User: The target is an acylphosphatase from Frankiaceae: MPTPPSQSATSATVGGGSAGSVEPIRLTASVFGLVQGVGFRDYVRTKGRRLGLVGSATNRPDGGVDVIAEGPAEGCDALLELLVTGHTPGRTDRVEHAIGPAVGGLAGFVRR

The starting antibody Fv, numbered sequentially along each chain, is: VH: QITLKESGPTLVKPTQTLTLTCTVSGFSLTSYHVHWIRQPPGKALEWLGVIWHDGSTDYNAAFMSRLTITKDNSKNQVVLTMNNMDPVDTATYYCARTPKFEGYFDYWGQGTLVTVSS VL: DIQMTQSPSSLSASVGDRVTITCKASQDVELFLAWYQQKPGKAPKLLIYDAFARHTGVPDRFSGSGYGTDFTFTISSLQPEDIATYFCQQDFELPYTFGQGTKLEIK

Predicted starting complex, target first:
């Protein structure tokens, strides 16, 4: 299981004193619309780190963005809500997503 | 309808303890965080502290020796206690909430002016 | 603590004007910057969060931008009801801190 990045967990995290023992999950999402060249990947990266997640936001050849996030279930759920409601830069037309167990092997939250 | 409302004394004497109650409606104290913020007359807002959804607290270091925040989830009440009041503590006191994963204050109480004077 | 410095401290503008207010953080706060409107005798009202996002019900004449240390708040076409003090707040780290405010008046 990857260790969350210490910098994102300490510098941008909104606190609560209680950190329950939770197995990490994986969110995968494909976001379609006007989402390239509008700051979408940077926003997802920054919010992902705030939520205690690792992952990536990757431009697709068709103009969409693929989002992978792993970490606490509450954080992944909050990120998914952000994507689905379209409270993101640009314009979101459709989101396809899946939730499953964490796979590991991710470090930080990056854009590609 | 989301509301927060501060109640308590509007005049206290120096050295006395201030107790203010924030009564909330339209949301659960187990899903949102409630903060206390004050505004001295004509000055910038000053963050005092927070009680998180899980009941843990954080305080501004400048006030933490005098400050206690508690809550009762079933009564929808958050209580600020501030010891050893001084005339410089004269300000409008607000309670305000933040969403679970955010630090911006999406709803504020109307505020209550507390004057500290002999 | 992260200091938040606004410019200008006050300004006067005419109805219909474009108004710009800046906020500078003493440290990198990424996008964690909010803007509030406060009318005399009233509680602050959230306008912008995450540097650019409008809170529910906020008219689209209000906008924000910036990342890191330098942030801008804009009213694209000033209306009479926009007379207020505006201030920024960082929510990157505790203690959350506020700018000193910009008082906006109509000429």
């Amino acid at each position: 299981m990857p260790t969350p990045p210490s910098q994102s967990a300490t510098s941008a995290t909104v606190g609560g004193g209680s950190a329950g023992s939770v197995e990490p999950i994986r969110l995968t999402a494909s976001v379609f619309g006007l989402v390239q060249g509008v700051g979408f990947r940077d926003y997802v990266r920054t919010k992902g780190r705030r939520l205690g997640l690792v992952g990536s936001a990757t431009n697709r050849p068709d103009g969409g963005v693929d989002v992978i996030a792993e970490g606490p279930a509450e954080g992944c759920d909050a990120l998914l809500e952000l994507l689905v409601t379209g409270h993101t830069p640009g314009r979101t037309d459709r989101v396809e997503h899946a939730i499953g167990p964490a796979v590991g092997g991710l470090a930080g939250f990056v854009r590609r | 309808q989301i509301t927060l409302k501060e109640s308590g004394p509007t005049l206290v004497k120096p050295t006395q303890t201030l107790t203010l109650t924030c009564t909330v409606s339209g949301f659960s104290l187990t899903s949102y965080h409630v903060h206390w913020i004050r505004q001295p007359p004509g000055k910038a807002l000053e963050w005092l502290g927070v009680i998180w959804h899980d009941g843990s607290t954080d305080y501004n270091a400048a006030f933490m020796s005098r400050l206690t925040i508690t809550k009762d989830n079933s009564k929808n009440q958050v209580v600020l206690t501030m010891n050893n009041m001084d005339p410089v503590d004269t300000a409008t006191y607000y309670c305000a909430r933040t969403p679970k994963f955010e630090g911006y204050f999406d709803y504020w109480g109307q505020g209550t002016l507390v004057t500290v004077s002999s | 603590d992260i200091q938040m410095t606004q410019s200008p401290s006050s300004l006067s503008a005419s109805v219909g004007d474009r108004v710009t207010i800046t906020c500078k953080a003493s440290q990198d706060v990424e996008l964690f910057l909010a803007w509030y409107q406060q009318k005399p005798g009233k509680a602050p009202k959230l306008l912008i969060y995450d540097a650019f996002a409008r809170h529910t019900g906020v008219p689209d004449r209000f906008s924000g931008s910036g990342y890191g240390t330098d942030f801008t708040f804009t009213i694209s076409s000033l209306q009479p009801e926009d007379i207020a003090t505006y201030f920024c707040q960082q929510d990157f780290e505790l203690p959350y801190t506020f700018g000193q405010g910009t008082k906006l008046e109509i000429k």

Model: Every structure and binding outcome here is predicted; nothing is measured.

User: Say whether light-chain L31->F with A53->R raises binding.

Model: It does, by prediction, and the pair enters the baseline. In CDR-L1, leucine 31 lies against target Y43 and T46, while phenylalanine meets D42 and Y43. In CDR-L2, alanine 53 has no stable partner, but the longer arginine hydrogen-bonds to target Y43 and H87. Heavy-chain F101 loses a backbone hydrogen bond to target R50. Either mutation could supply the gain.

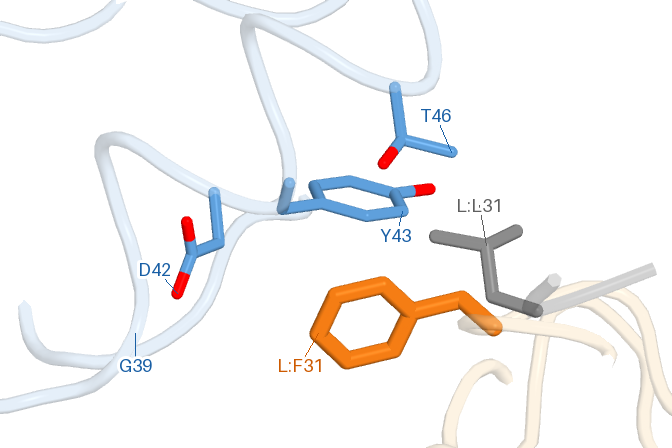
Light-chain L31->F near target D42, Y43 and T46, with the old side chain gray, the new one orange and target residues blue. These views use one predicted model apiece and draw its polar contacts as dashes; the discussion ignores those that don't recur across predictions.

User: Does heavy-chain K100->S with light-chain R53->H impair binding?

Model: Yes, predicted binding is badly impaired. Serine gives up the CDR-H3 lysine's salt bridge with target E74. Histidine still touches target H87 but lacks arginine's hydrogen bonds, and the antibody shifts. Both positions may need a long, positive side chain, though their effects aren't separated.

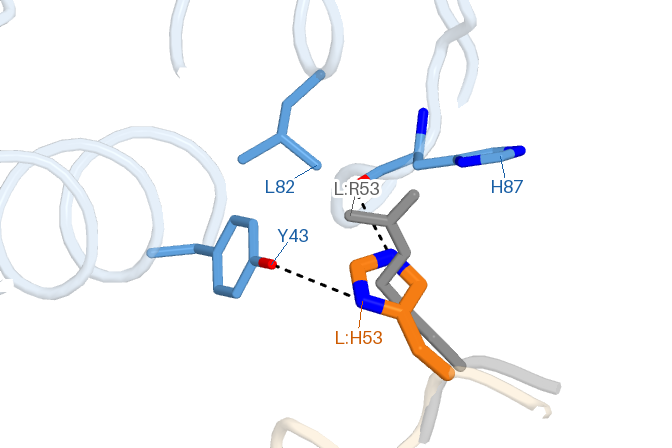
Light-chain R53->H near target Y43 and H87.

User: Can you tell me whether light-chain F31->L damages the interface?

Model: Yes, binding is expected to suffer. Leucine again touches target T46 instead of D42. Because light-chain R53 remains, this reversal shows that phenylalanine contributes in its own right, perhaps because its flat ring fits better beside target Y43.

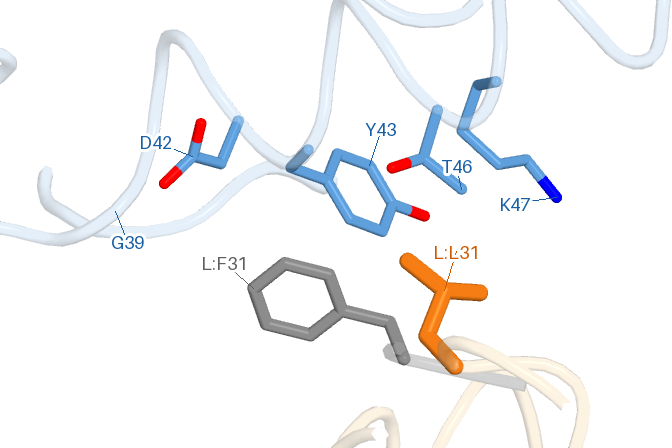
Light-chain F31->L near target D42, Y43 and T46.

User: If heavy-chain G103->E is made, does binding suffer?

Model: Yes, modelled binding suffers greatly. This CDR-H3 glycine only grazes target R50, whereas glutamate rests against it without forming a salt bridge. The antibody moves, and heavy-chain W52 and D54 lose packing against target V14, G15 and G16. The loop may need glycine's small size or flexibility.

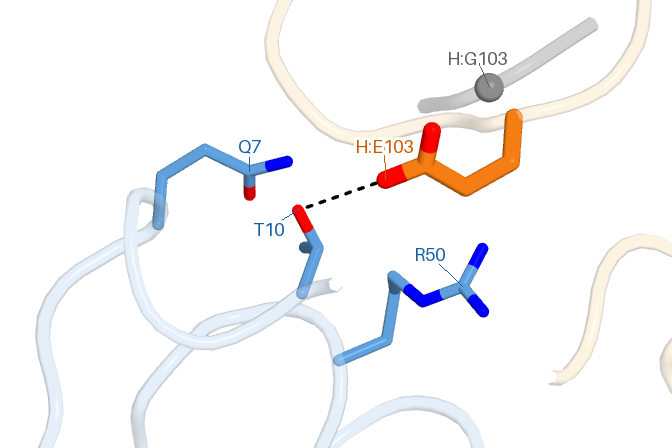
Heavy-chain G103->E near target Q7, T10 and R50.

User: How does light-chain D50->N with F52->T stack up against the baseline?

Model: Far behind it in predicted binding. In the baseline's CDR-L2, aspartate forms a salt bridge with target K47 and a hydrogen bond with Y43, while phenylalanine covers target Y43, T88 and P89. The variant can't be placed reliably, so its contacts are unknown. Removing both charge and ring plausibly undermines this patch.

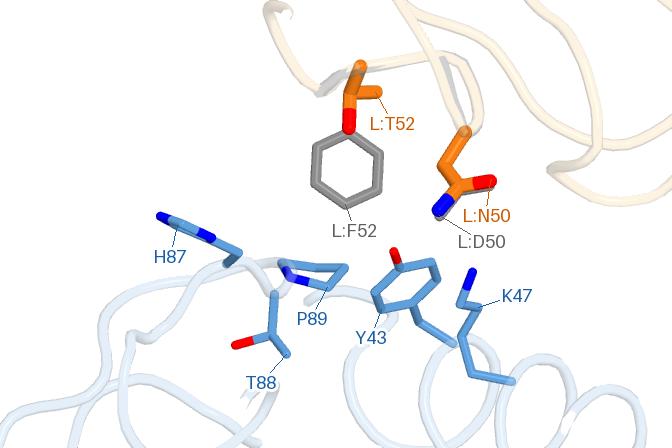
Light-chain D50->N and F52->T, laid onto the baseline pose near target Y43, K47, T88 and P89.

User: Is heavy-chain W52->F with light-chain D91->Y neutral for binding?

Model: No, it's predicted to be detrimental. The CDR-H2 tryptophan lies against target V14 and G15; the smaller phenylalanine finds no lasting contact in the shifted complex. In CDR-L3, tyrosine keeps the backbone hydrogen bond to target R50 but can't replace aspartate's salt bridge. Either loss could matter.

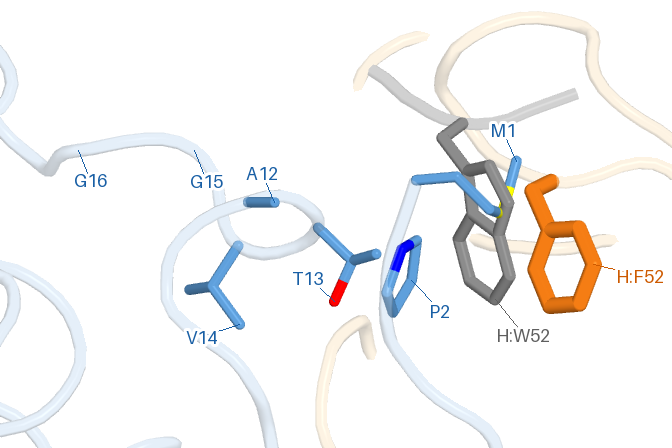
Heavy-chain W52->F near target V14, G15 and G16.

User: Say whether heavy-chain H33->M with light-chain F31->M raises binding.

Model: It doesn't; computed binding falls sharply. The CDR-H1 histidine brushes target V14 and G15, and methionine loses even that. Light-chain M31 touches target Y43, T46 and K47 but leaves D42, and the antibody shifts. This fits a preference for phenylalanine there, although the heavy-chain mutation may share the blame.

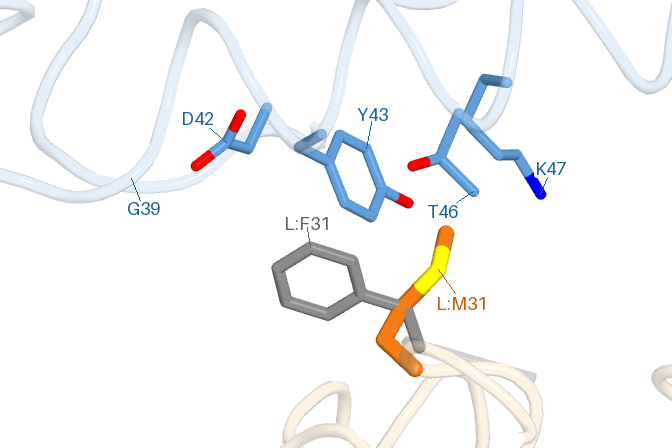
Light-chain F31->M near target D42, Y43, T46 and K47.

User: Does heavy-chain S56->D impair binding?

Model: Yes, severely, in the prediction. This CDR-H2 serine hardly reaches target G16, and aspartate has no stable partner. Nearby heavy-chain D54 loses its hydrogen bond to the target G17 backbone as the pose changes. Repulsion between the two aspartates might unsettle the loop.

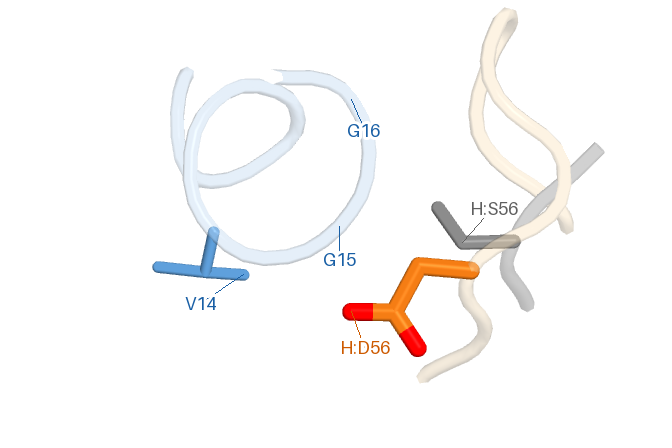
Heavy-chain S56->D near target V14, G15 and G16.

User: Can you tell me whether heavy-chain S56->R with E102->Y damages the interface?

Model: Yes, binding is expected to suffer heavily. Arginine puts bulk at a marginal contact, while tyrosine removes the CDR-H3 charge that pairs with target K47. That salt bridge is a reasonable suspect, but there is no dependable pose to show the new contacts.

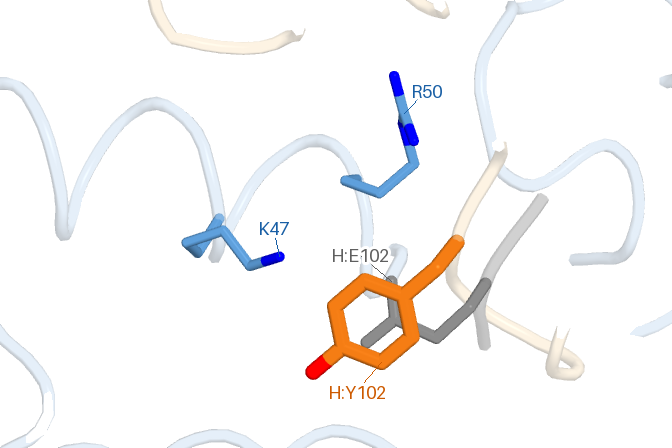
Heavy-chain E102->Y near target K47 and R50.

User: If light-chain F32->E is made, does binding suffer?

Model: No, predicted binding actually improves, and the mutation joins the baseline. In CDR-L1, glutamate preserves phenylalanine's packing against target T46 and R50 and adds a salt bridge to R50, the likely source of the gain. The antibody shifts, bringing light-chain framework Y67 against target D42. Heavy-chain packing on target V14 through G16 disappears, so that loss alone probably doesn't explain the setbacks in earlier rounds.

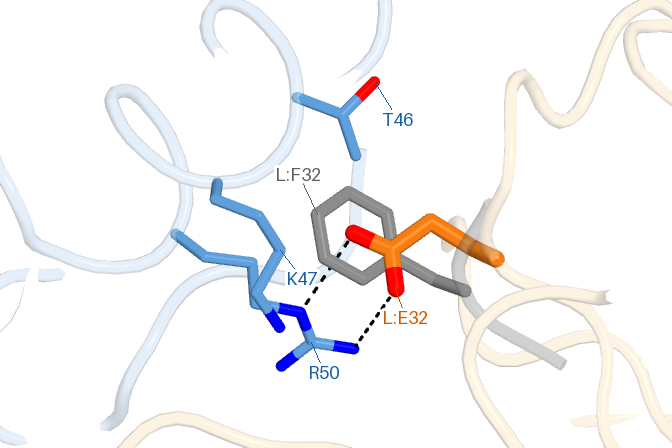
Light-chain F32->E near target T46 and R50.

User: How does light-chain F31->W with F52->Y compare with the baseline?

Model: Its modelled binding is far behind. The two phenylalanines both touch target Y43, with the first also meeting D42 and T46, and the second T88 and P89. No trustworthy arrangement emerges for the variant. A larger ring or an added hydroxyl may crowd this surface, even though both replacements are aromatic.

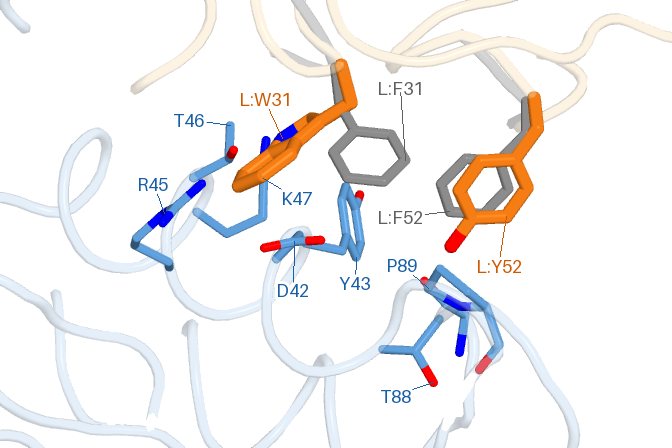
Light-chain F31->W and F52->Y, laid onto the baseline pose near target D42, Y43, T88 and P89.

User: Is heavy-chain W52->K with light-chain D91->S a neutral change?

Model: No, it's predicted to be beneficial, and both mutations carry forward. The tryptophan by now rests on target P5, while lysine has no regular partner. Serine gives up aspartate's salt bridge with target R50 but keeps the backbone hydrogen bond. As the complex rearranges, light-chain Y96 hydrogen-bonds to target R50 and light-chain F31 reaches target P89. These indirect gains may outweigh the losses, but neither mutation can be credited alone.

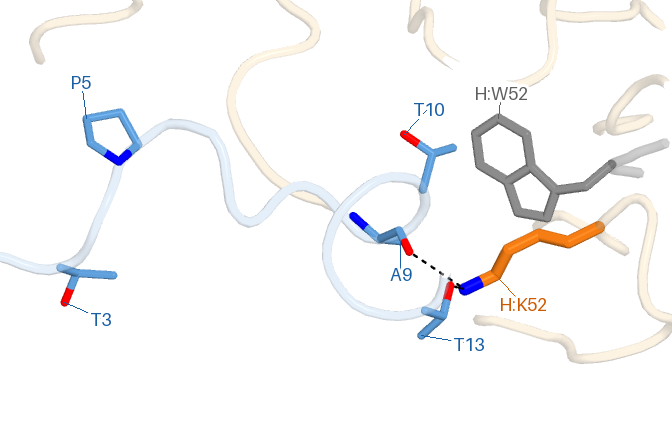
Heavy-chain W52->K near target P5, A9 and T10.

User: Say whether heavy-chain F101->P with light-chain F52->M raises binding.

Model: It doesn't; expected binding drops steeply. In CDR-H3, proline retains contact with target R50 and L51 and gains a backbone hydrogen bond to R50, but loses E74. Neighboring heavy-chain K100 also loses its salt bridge to that glutamate. Methionine keeps target Y43 and P89 but misses T88. One or both rings may help hold the pose; a new salt bridge between light-chain E32 and target R49 doesn't compensate.

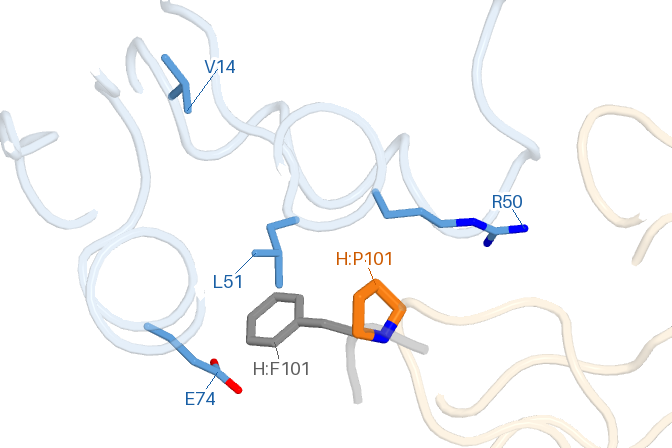
Heavy-chain F101->P near target R50, L51 and E74.

User: Does heavy-chain K100->N with light-chain E30->I impair binding?

Model: Yes, computed binding is much weaker. The lysine pairs with target E74, while the CDR-L1 glutamate pairs with target R49 and hydrogen-bonds to T46. The variant's placement is uncertain, but neither neutral replacement can form a salt bridge, which plausibly explains the drop.

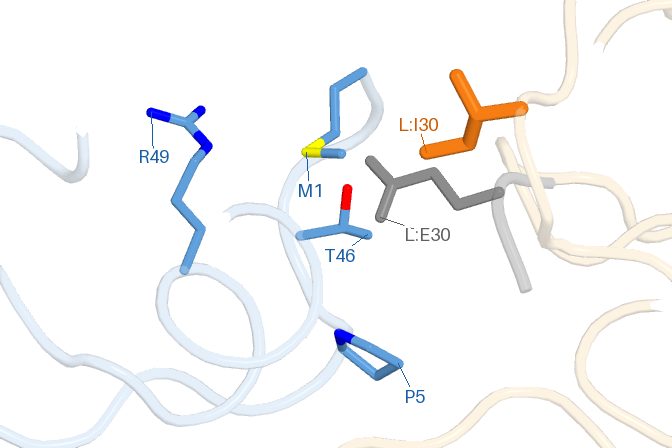
Light-chain E30->I near target T46 and R49.

User: Can you tell me whether light-chain E32->F with F92->R damages the interface?

Model: Yes, predicted binding suffers. Restoring phenylalanine 32 keeps the packing but removes the salt bridge to target R50. In CDR-L3, phenylalanine 92 only skims target S8, whereas arginine sits close to target R49. The pose also brings light-chain R53 near target K47, so repulsion probably compounds the lost attraction.

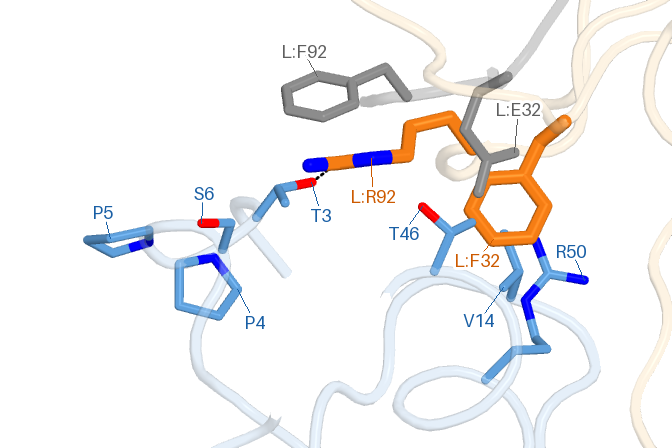
Light-chain E32->F and F92->R near target P5, T46 and R50.

User: Which design is best overall, and what does this target want?

Model: The best carries light-chain L31->F, F32->E, A53->R and D91->S with heavy-chain W52->K. It has a confidently modelled interface and is predicted to bind far better than the start: VH: QITLKESGPTLVKPTQTLTLTCTVSGFSLTSYHVHWIRQPPGKALEWLGVIKHDGSTDYNAAFMSRLTITKDNSKNQVVLTMNNMDPVDTATYYCARTPKFEGYFDYWGQGTLVTVSS VL: DIQMTQSPSSLSASVGDRVTITCKASQDVEFELAWYQQKPGKAPKLLIYDAFRRHTGVPDRFSGSGYGTDFTFTISSLQPEDIATYFCQQSFELPYTFGQGTKLEIK

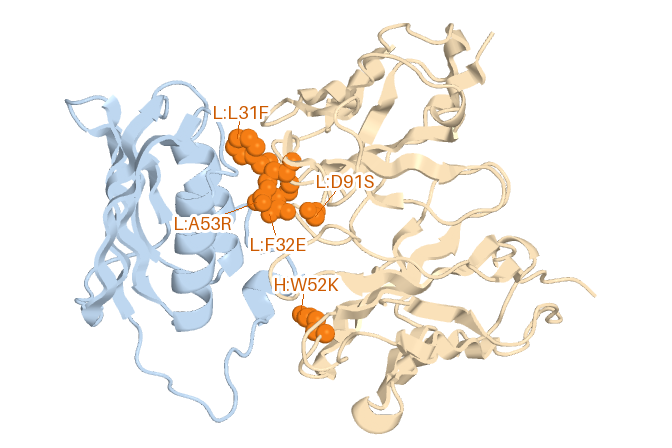
The final complex, with the target pale blue, the antibody pale orange and side chains that differ from the start as orange spheres.

The predictions favor matching the target's charges. Its basic helical residues take acidic partners: light-chain E30 for target R49, light-chain E32 for target R50, and light-chain D50 with heavy-chain E102 for target K47. Target E74 takes the positive heavy-chain K100.

They also favor phenylalanines at light-chain 31 and 52, around target Y43 and P89, and at heavy-chain 101, against target R50, L51 and E74. Hydrogen bonds complete the site, from light-chain R53 to target Y43 and H87, and from light-chain Y96 and the S91 backbone to target R50.

They disfavor neutralizing those salt bridges, swapping those rings, putting positive charge beside target R49, or adding acids at heavy-chain 56 and 103. Many of these preferences rest on paired mutations; the clearest individual gains belong to light-chain F31 and E32.